# Fitting a minibinder to maltokinase

This site on maltokinase poses a problem of mixed chemistry. Its helices expose valine, leucine, alanine and methionine side chains among charged arginines and aspartates. A binder has to shield the nonpolar surface from water while leaving each charge solvated or paired.

Target sequence: MPQPAVRDVAGMLRSFDYAGRSVDPRQPDWAVRCRAAYCSGYGEAAGRDPRTEPVLLRAYETDKAVYEVLYEARHRPEWLPVPMAAVRRLATADPAA

Starting minibinder, 64 residues: HRYEERRESSEEERRAYRRTNRKLQRLLSIFDSGDGDPGSGGSKKALAERELEALFRELREEDD

Folding the sequences together gives this model.
């Protein structure tokens, strides 16, 4: 059985949050816009927007964010705010609502 | 048939949802505690590392 496409999408969403640290602070929604645009573009190319599986997408992104927190806390603590911002965002998202 | 398949898929999604929420709440408890006492910074880092190792071990056990 093929791997779920949402796992690959979740990895890309994590990349946008990291790149956002380098983007102009006057564009605070940059990562938000990139994540939304990527999902929309993926849906156009693959026939299904990954946000139609919000529980799984959130679960995969969370698992990647956990490993990022472990890495940054140990090796790059000044980077820890990047995955922790995602943790806070994911915790307040409620796909069941 | 369709109703039963949807119910089974729904239960798997509920389990994934609960596991995800536990992971997020545990990370928030470790790093975003409301206990912002500046005098204990070094001890908090060591405690956070122990809690992170426990979480990592739990994740590996859940992935088998």
């Amino acid at each position: 059985m093929p791997q779920p496409a949402v796992r690959d999408v979740a990895g890309m969403l994590r990349s946008f949050d990291y790149a956002g640290r380098s983007v102009d602070p006057r564009q605070p929604d940059w990562a938000v816009r990139c994540r939304a645009a990527y999902c929309s573009g993926y849906g156009e190319a693959a026939g299904r927007d990954p946000r139609t599986e919000p529980v799984l997408l959130r679960a995969y992104e969370t698992d990647k964010a956990v490993y990022e927190v472990l890495y940054e806390a140990r090796h790059r603590p000044e980077w820890l705010p990047v995955p922790m911002a995602a943790v806070r965002r994911l915790a307040t998202a409620d796909p069941a609502a | 048939h369709r109703y039963e398949e949807r119910r089974e898929s729904s239960e798997e999604e509920r389990r994934a949802y609960r596991r995800t929420n536990r992971k997020l709440q545990r990370l928030l408890s470790i790093f975003d505690s409301g206990d912002g006492d500046p005098g204990s910074g070094g001890s908090k880092k060591a405690l956070a590392e122990r809690e992170l190792e426990a979480l990592f071990r739990e994740l590996r056990e859940e992935d088998d």

All structures and binding effects here are computed rather than measured, so they may be mistaken. Each design adds mutations to the template, the best binder so far, and they are carried forward only if that design becomes the new template.

## The face of the first helix

What follows from mutating tyrosine 17 to valine, leucine 28 to phenylalanine and aspartate 32 to glutamate? Binder Tyr17 hydrogen-bonds to target Asp94 and touches Pro95 and Ala96. Binder Leu28 rests on target Val87 and Arg88, and binder Asp32 pairs with that arginine.

Predicted affinity falls sharply, and the binder cannot be placed reliably. Larger side chains may crowd target Arg88, but no single mutation can be blamed.

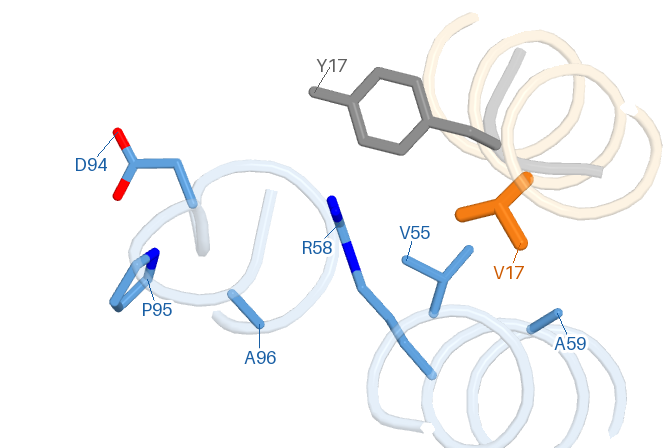
Tyrosine 17 to valine, with the old side chain gray, the new one orange, and target residues including Asp94, Pro95 and Ala96 blue. Here and below, any dashes link polar atoms that lie close in one sampled model; the discussion ignores those that don't recur across predictions.

How does the binder respond to leucine 24 to phenylalanine with leucine 52 to phenylalanine? The first leucine sits among target Thr62, Val87, Leu90 and Ala91. The other, on the second helix, meets target Val69 and Leu70.

The predicted loss is large, and no dependable binding arrangement emerges. Both positions stay nonpolar, so the bulk or shape of one or both rings is the likely trouble.

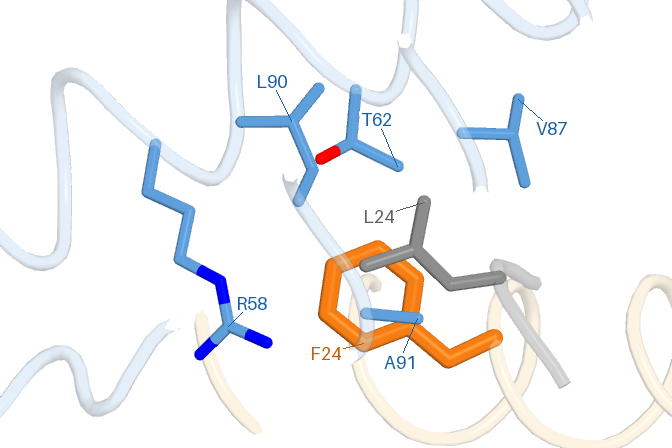
Leucine 24 to phenylalanine, beside target Thr62, Val87, Leu90 and Ala91.

What does tyrosine 17 to valine do alone, given the tyrosine's contacts along the target loop from Asp94 to Ala96?

Predicted affinity holds about level, and the template stays. Binder Val17 and Glu13 now touch target Val55, perhaps compensating for the lost loop contacts. This points to the other mutations as contributors to the first design's loss.

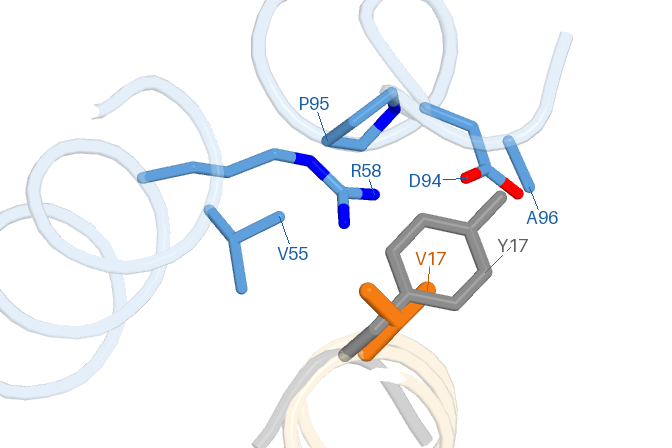
Tyrosine 17 to valine, with target Val55, Arg58 and Asp94.

What about asparagine 21 to valine, leucine 24 to arginine and phenylalanine 31 to tyrosine? The asparagine hydrogen-bonds to target Arg58, the leucine lies by target Val87 and Leu90, and the phenylalanine covers target Val69, Leu80 and Met84.

A large predicted loss results, with no trustworthy placement. Burying an arginine among mostly nonpolar neighbours is a plausible cause, though the other mutations may contribute.

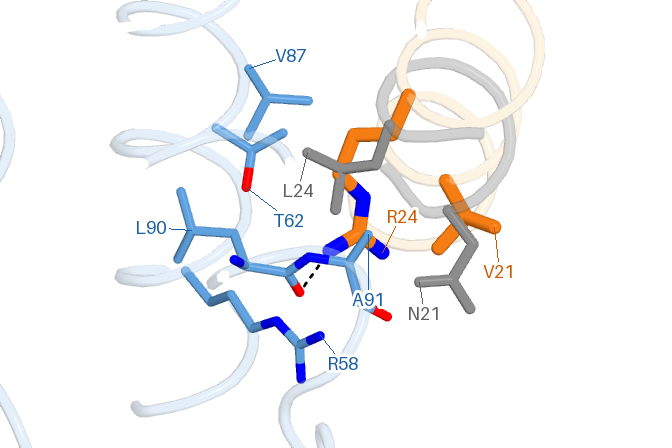
Leucine 24 to arginine and asparagine 21 to valine, near target Arg58, Thr62 and Val87.

## The central patch and its borders

Does isoleucine 30 to valine matter, when this first-helix residue has no lasting contact with the target?

Predicted affinity rises, and the design becomes the template. Binder Val30 makes no lasting contact either, but binder Glu49 gains a salt bridge to target Arg74, and binder Leu52 reaches target Ala73 and Arg74. The effect seems indirect, perhaps through how the binder's helices settle together.

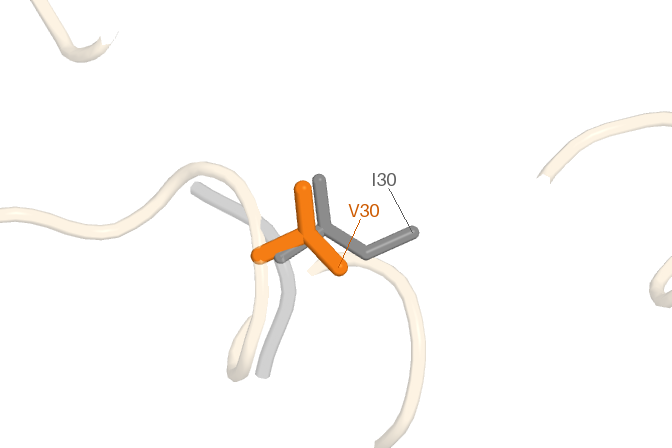
Isoleucine 30 to valine, with no target residue near enough to draw.

What comes of glutamate 4 to arginine, serine 9 to methionine and phenylalanine 56 to histidine? The first two lie in the binder's N-terminal loop without steady partners, while the second-helix phenylalanine touches target Val66, Val69 and Leu70.

This is a predicted gain, and all three enter the template. Binder Met9 and Glu13 meet target Val55, binder His56 keeps target Leu70, and binder Arg4 remains unengaged. Added nonpolar cover from methionine may help, but its share cannot be separated.

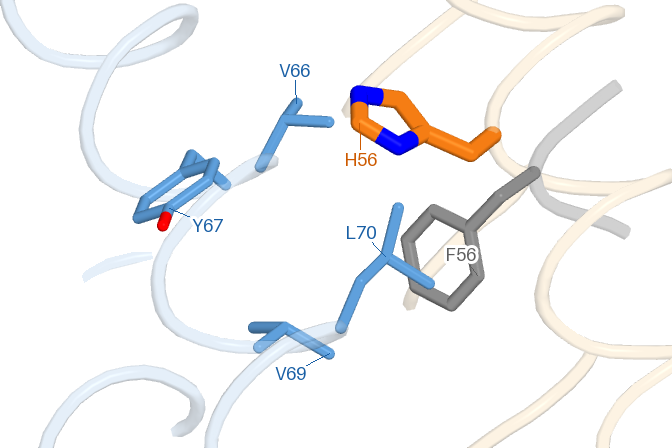
Phenylalanine 56 to histidine, facing target Val66, Tyr67, Val69 and Leu70.

The binder's Phe31 ring now spans target Val69, Leu70, Ala73, Leu80 and Met84. How does phenylalanine 31 to valine fare?

Predicted affinity falls. Valine reaches only target Met84, and binder Glu49 loses its salt bridge. A short, branched side chain probably leaves too much of this broad hydrophobic patch uncovered.

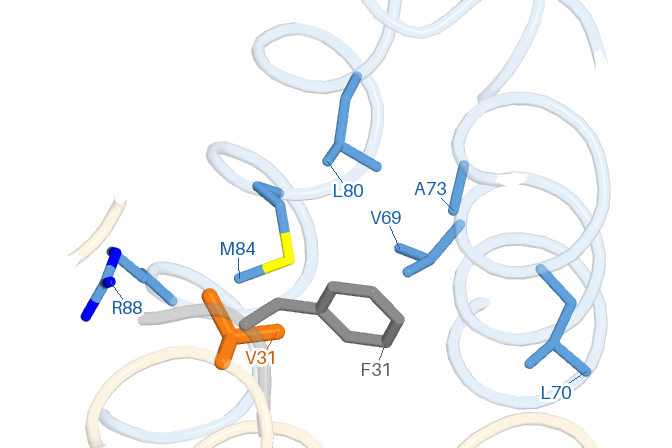
Phenylalanine 31 to valine, with target Val69, Ala73, Leu80 and Met84.

What is the effect of arginine 6 to serine with lysine 23 to arginine? The loop arginine has no regular partner, while the first-helix lysine forms a salt bridge with target Asp63 and leans on Val66.

Predicted affinity is essentially unchanged, so neither is kept. Binder Arg23 reproduces the lysine's contacts, suggesting that either positive side chain serves.

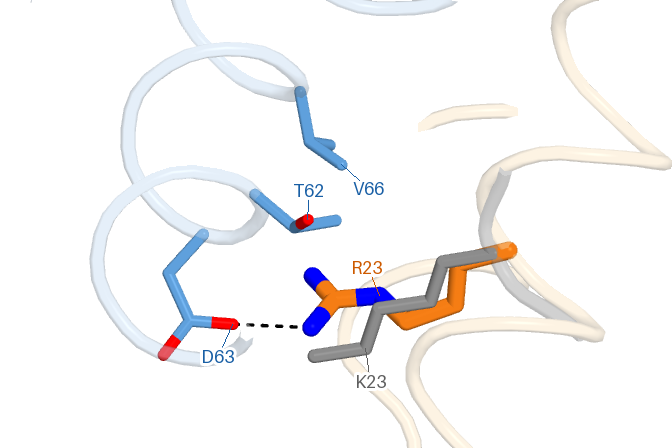
Lysine 23 to arginine, beside target Thr62, Asp63 and Val66.

## Where both helices meet the target

Where do arginine 6 to phenylalanine, tyrosine 17 to valine and glutamate 49 to leucine lead? The arginine is unengaged, the tyrosine holds the target's Asp94 loop, and the second-helix glutamate pairs with target Arg74.

They bring a large predicted loss, and the binder shifts position. Its Phe6 finds no steady partner, its Val17 touches target Val55, and its Leu49 touches target Ala73. Since the valine alone is neutral in an earlier template, losing the salt bridge, or both polar links together, may be responsible.

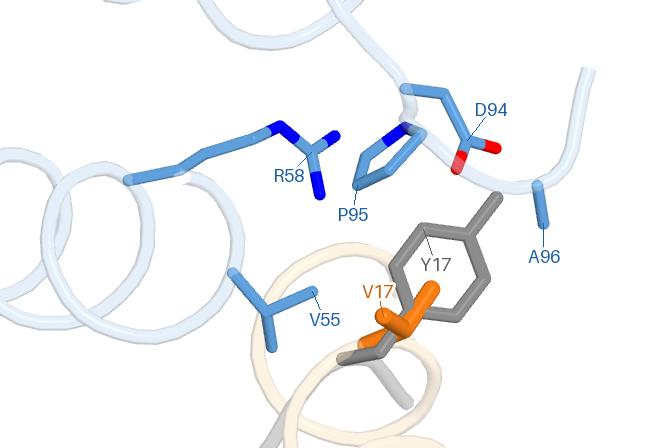
Tyrosine 17 to valine, near target Val55, Asp94 and Ala96.

Suppose arginine 6 to phenylalanine comes with phenylalanine 31 to isoleucine and leucine 52 to phenylalanine. The arginine lacks a partner, the existing ring covers the patch around target Val69 and Met84, and the leucine meets target Ala73 and Arg74. What happens?

Predicted affinity drops. Binder Phe6 reaches target Ala96, but binder Ile31 retains only target Met84, and binder Phe52 lies on target Leu70. The shrunken coverage at position 31 echoes valine and may explain part of the loss.

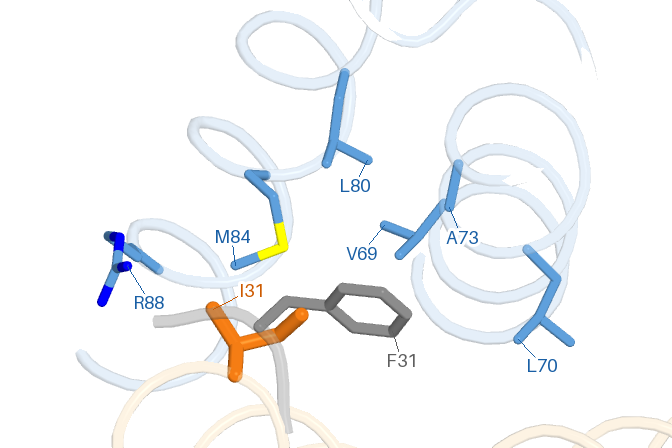
Phenylalanine 31 to isoleucine, with target Val69, Leu70, Leu80 and Met84.

How does the second helix take glutamate 49 to asparagine, leucine 52 to alanine and leucine 55 to methionine? The glutamate pairs with target Arg74, binder Leu52 touches target Ala73 and Arg74, and binder Leu55 rests on target Leu70.

The result is a predicted loss. Asparagine still touches the arginine but cannot form a salt bridge, while alanine meets target Leu70 and methionine target Val66. Lost charge pairing and reduced bulk at position 52 could both contribute.

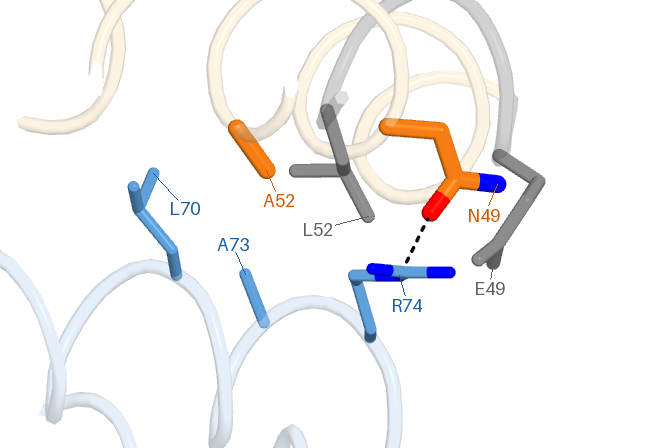
Leucine 52 to alanine and glutamate 49 to asparagine, by target Leu70, Ala73 and Arg74.

On the first helix, what do leucine 27 to isoleucine and aspartate 32 to glutamine do? The leucine contacts target Val66, Val69 and Val87, and the aspartate pairs with target Arg88.

Here predicted affinity falls. Isoleucine keeps those neighbours and adds target Met84, whereas glutamine and binder Leu28 both let go of target Arg88. The missing salt bridge is the likelier cause, although it is not tested alone.

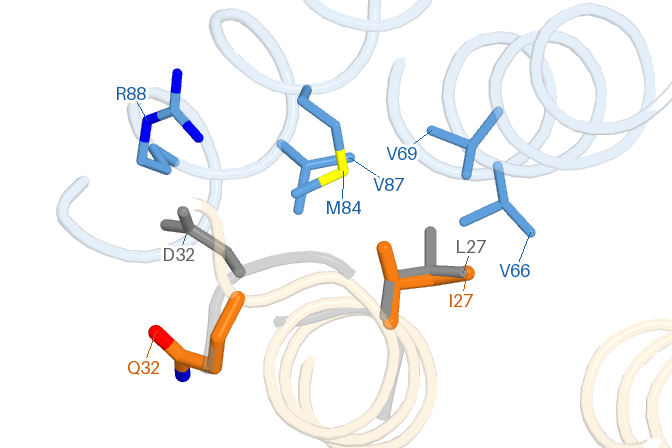
Leucine 27 to isoleucine and aspartate 32 to glutamine, with target Val66, Met84, Val87 and Arg88.

Binder Leu55 lies against target Leu70. What does leucine 55 to phenylalanine change?

It gives a predicted loss. The ring finds no stable contact, binder Leu52 moves onto target Leu70, and binder Glu53 replaces Glu49 as the partner of target Arg74. The bulkier residue apparently reseats the second helix less favorably.

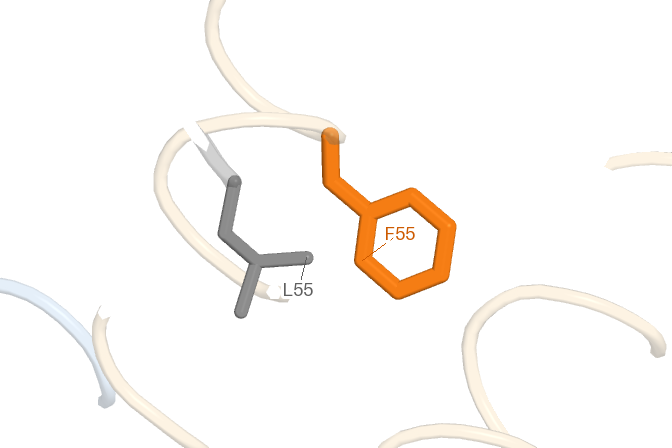
Leucine 55 to phenylalanine, with the old binder overlaid on the new pose and no target residue close enough to show.

## The N-terminal loop and the ends of the first helix

What results from alanine 16 to lysine, where the first-helix alanine only grazes target Leu56 and Ala59?

Predicted affinity scarcely moves, and the template stands. Lysine lies along target Val55, Leu56 and Ala59, but binder Tyr17 loses its hydrogen bond to target Asp94. The changes may cancel out.

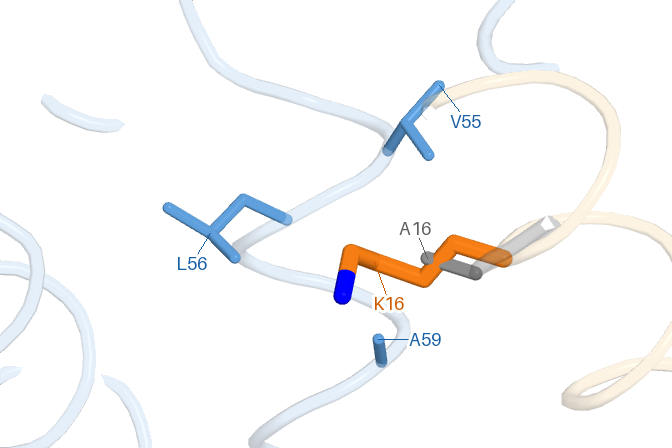
Alanine 16 to lysine, beside target Val55, Leu56 and Ala59.

Phenylalanine 31 to tyrosine adds a hydroxyl to the ring covering target Val69, Leu70, Ala73, Leu80 and Met84. What does that do by itself?

Predicted affinity declines. Like valine and isoleucine, tyrosine keeps only target Met84. The patch probably has neither room nor a partner for the hydroxyl, so an aromatic ring alone seems insufficient.

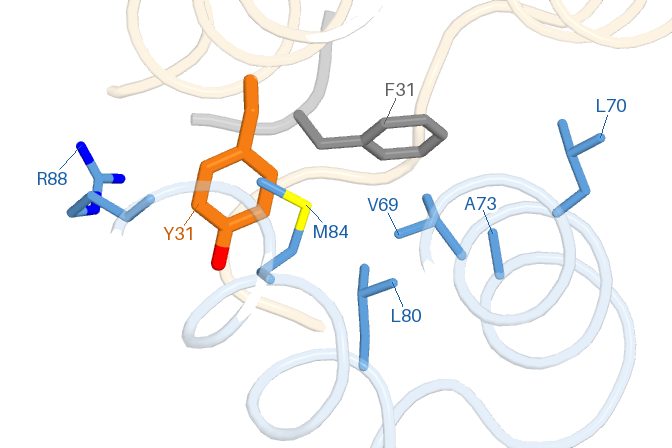
Phenylalanine 31 to tyrosine, near target Val69, Ala73, Leu80 and Met84.

How do arginine 6 to phenylalanine and alanine 16 to phenylalanine fare together? The arginine has no steady contact, and the alanine just brushes target Leu56 and Ala59.

The pair yields a predicted gain and joins the template. The binder shifts, with its Phe6 on target Val55 and Ala96 and its Phe16 on target Leu56, Ala59 and Tyr60. Binder Tyr3 now rests on target Thr52, while binder Arg4 makes a backbone-to-backbone hydrogen bond with that threonine and touches target Glu53. The rings plausibly bury nonpolar surface and help the loop dock, though neither is tested alone.

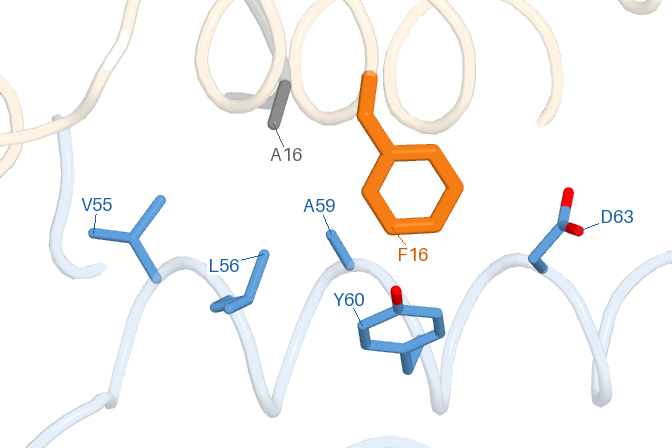
Alanine 16 to phenylalanine, with target Leu56, Ala59 and Tyr60.

What follows arginine 2 to proline, phenylalanine 31 to isoleucine and glycine 39 to serine? The arginine skims target Thr52, the ring covers target Val69, Ala73, Leu80 and Met84, and the glycine sits unengaged in the loop between the helices.

The design shows a predicted loss. Proline only skims target Thr52, serine grazes target Leu80, and isoleucine again holds just target Met84. Removing the ring is the most consistent explanation.

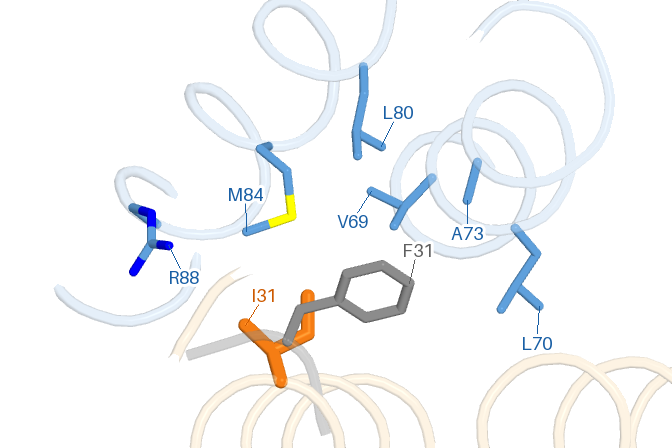
Phenylalanine 31 to isoleucine, facing target Val69, Ala73, Leu80 and Met84.

What happens with tyrosine 3 to glutamate, at the loop position that rests on target Thr52?

Predicted affinity falls steeply. Glutamate finds no lasting partner, and binder Arg4 loses both its backbone bond to target Thr52 and its salt bridge to target Glu53. Tyrosine probably pins this stretch of loop, and a negative charge may also be repelled by target Glu53.

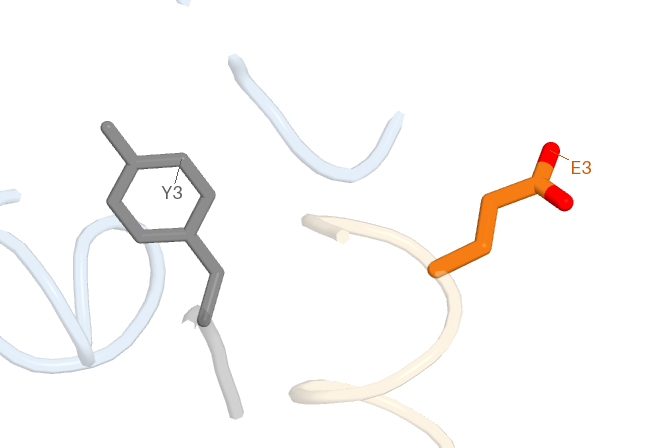
Tyrosine 3 to glutamate, with the old binder superimposed on the new pose and no target residue within drawing range.

## The whole interface

The best design carries glutamate 4 to arginine, arginine 6 to phenylalanine, serine 9 to methionine, alanine 16 to phenylalanine, isoleucine 30 to valine and phenylalanine 56 to histidine. Together they give a large predicted gain over the start.

Its sequence: HRYREFREMSEEERRFYRRTNRKLQRLLSVFDSGDGDPGSGGSKKALAERELEALHRELREEDD

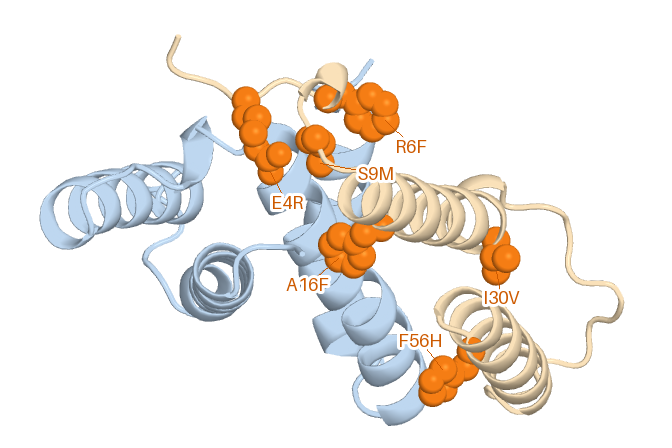
The final complex, with the target pale blue, the binder pale orange and side chains that differ from the start as orange spheres.

The predictions favor a closely fitted nonpolar centre: binder Phe31 over target Val69, Ala73, Leu80 and Met84, supported by leucines at binder positions 24, 27, 28, 52 and 55. Around it they favor complementary charges, with binder Lys23 or Arg23 facing target Asp63 and, less certainly, binder Asp32 facing target Arg88. Valine at binder position 30 appears to help indirectly.

They also favor extending the interface along target Thr52 to Tyr60, using hydrophobic side chains at binder positions 6, 9 and 16, with binder Tyr3 and Arg4 securing the loop. They disfavor smaller or hydroxyl-bearing residues at binder position 31, phenylalanine at 55 and glutamate at 3. On the weaker evidence of combined mutations, they also argue against bulk or charge at 24 and against removing the negative charge at 49.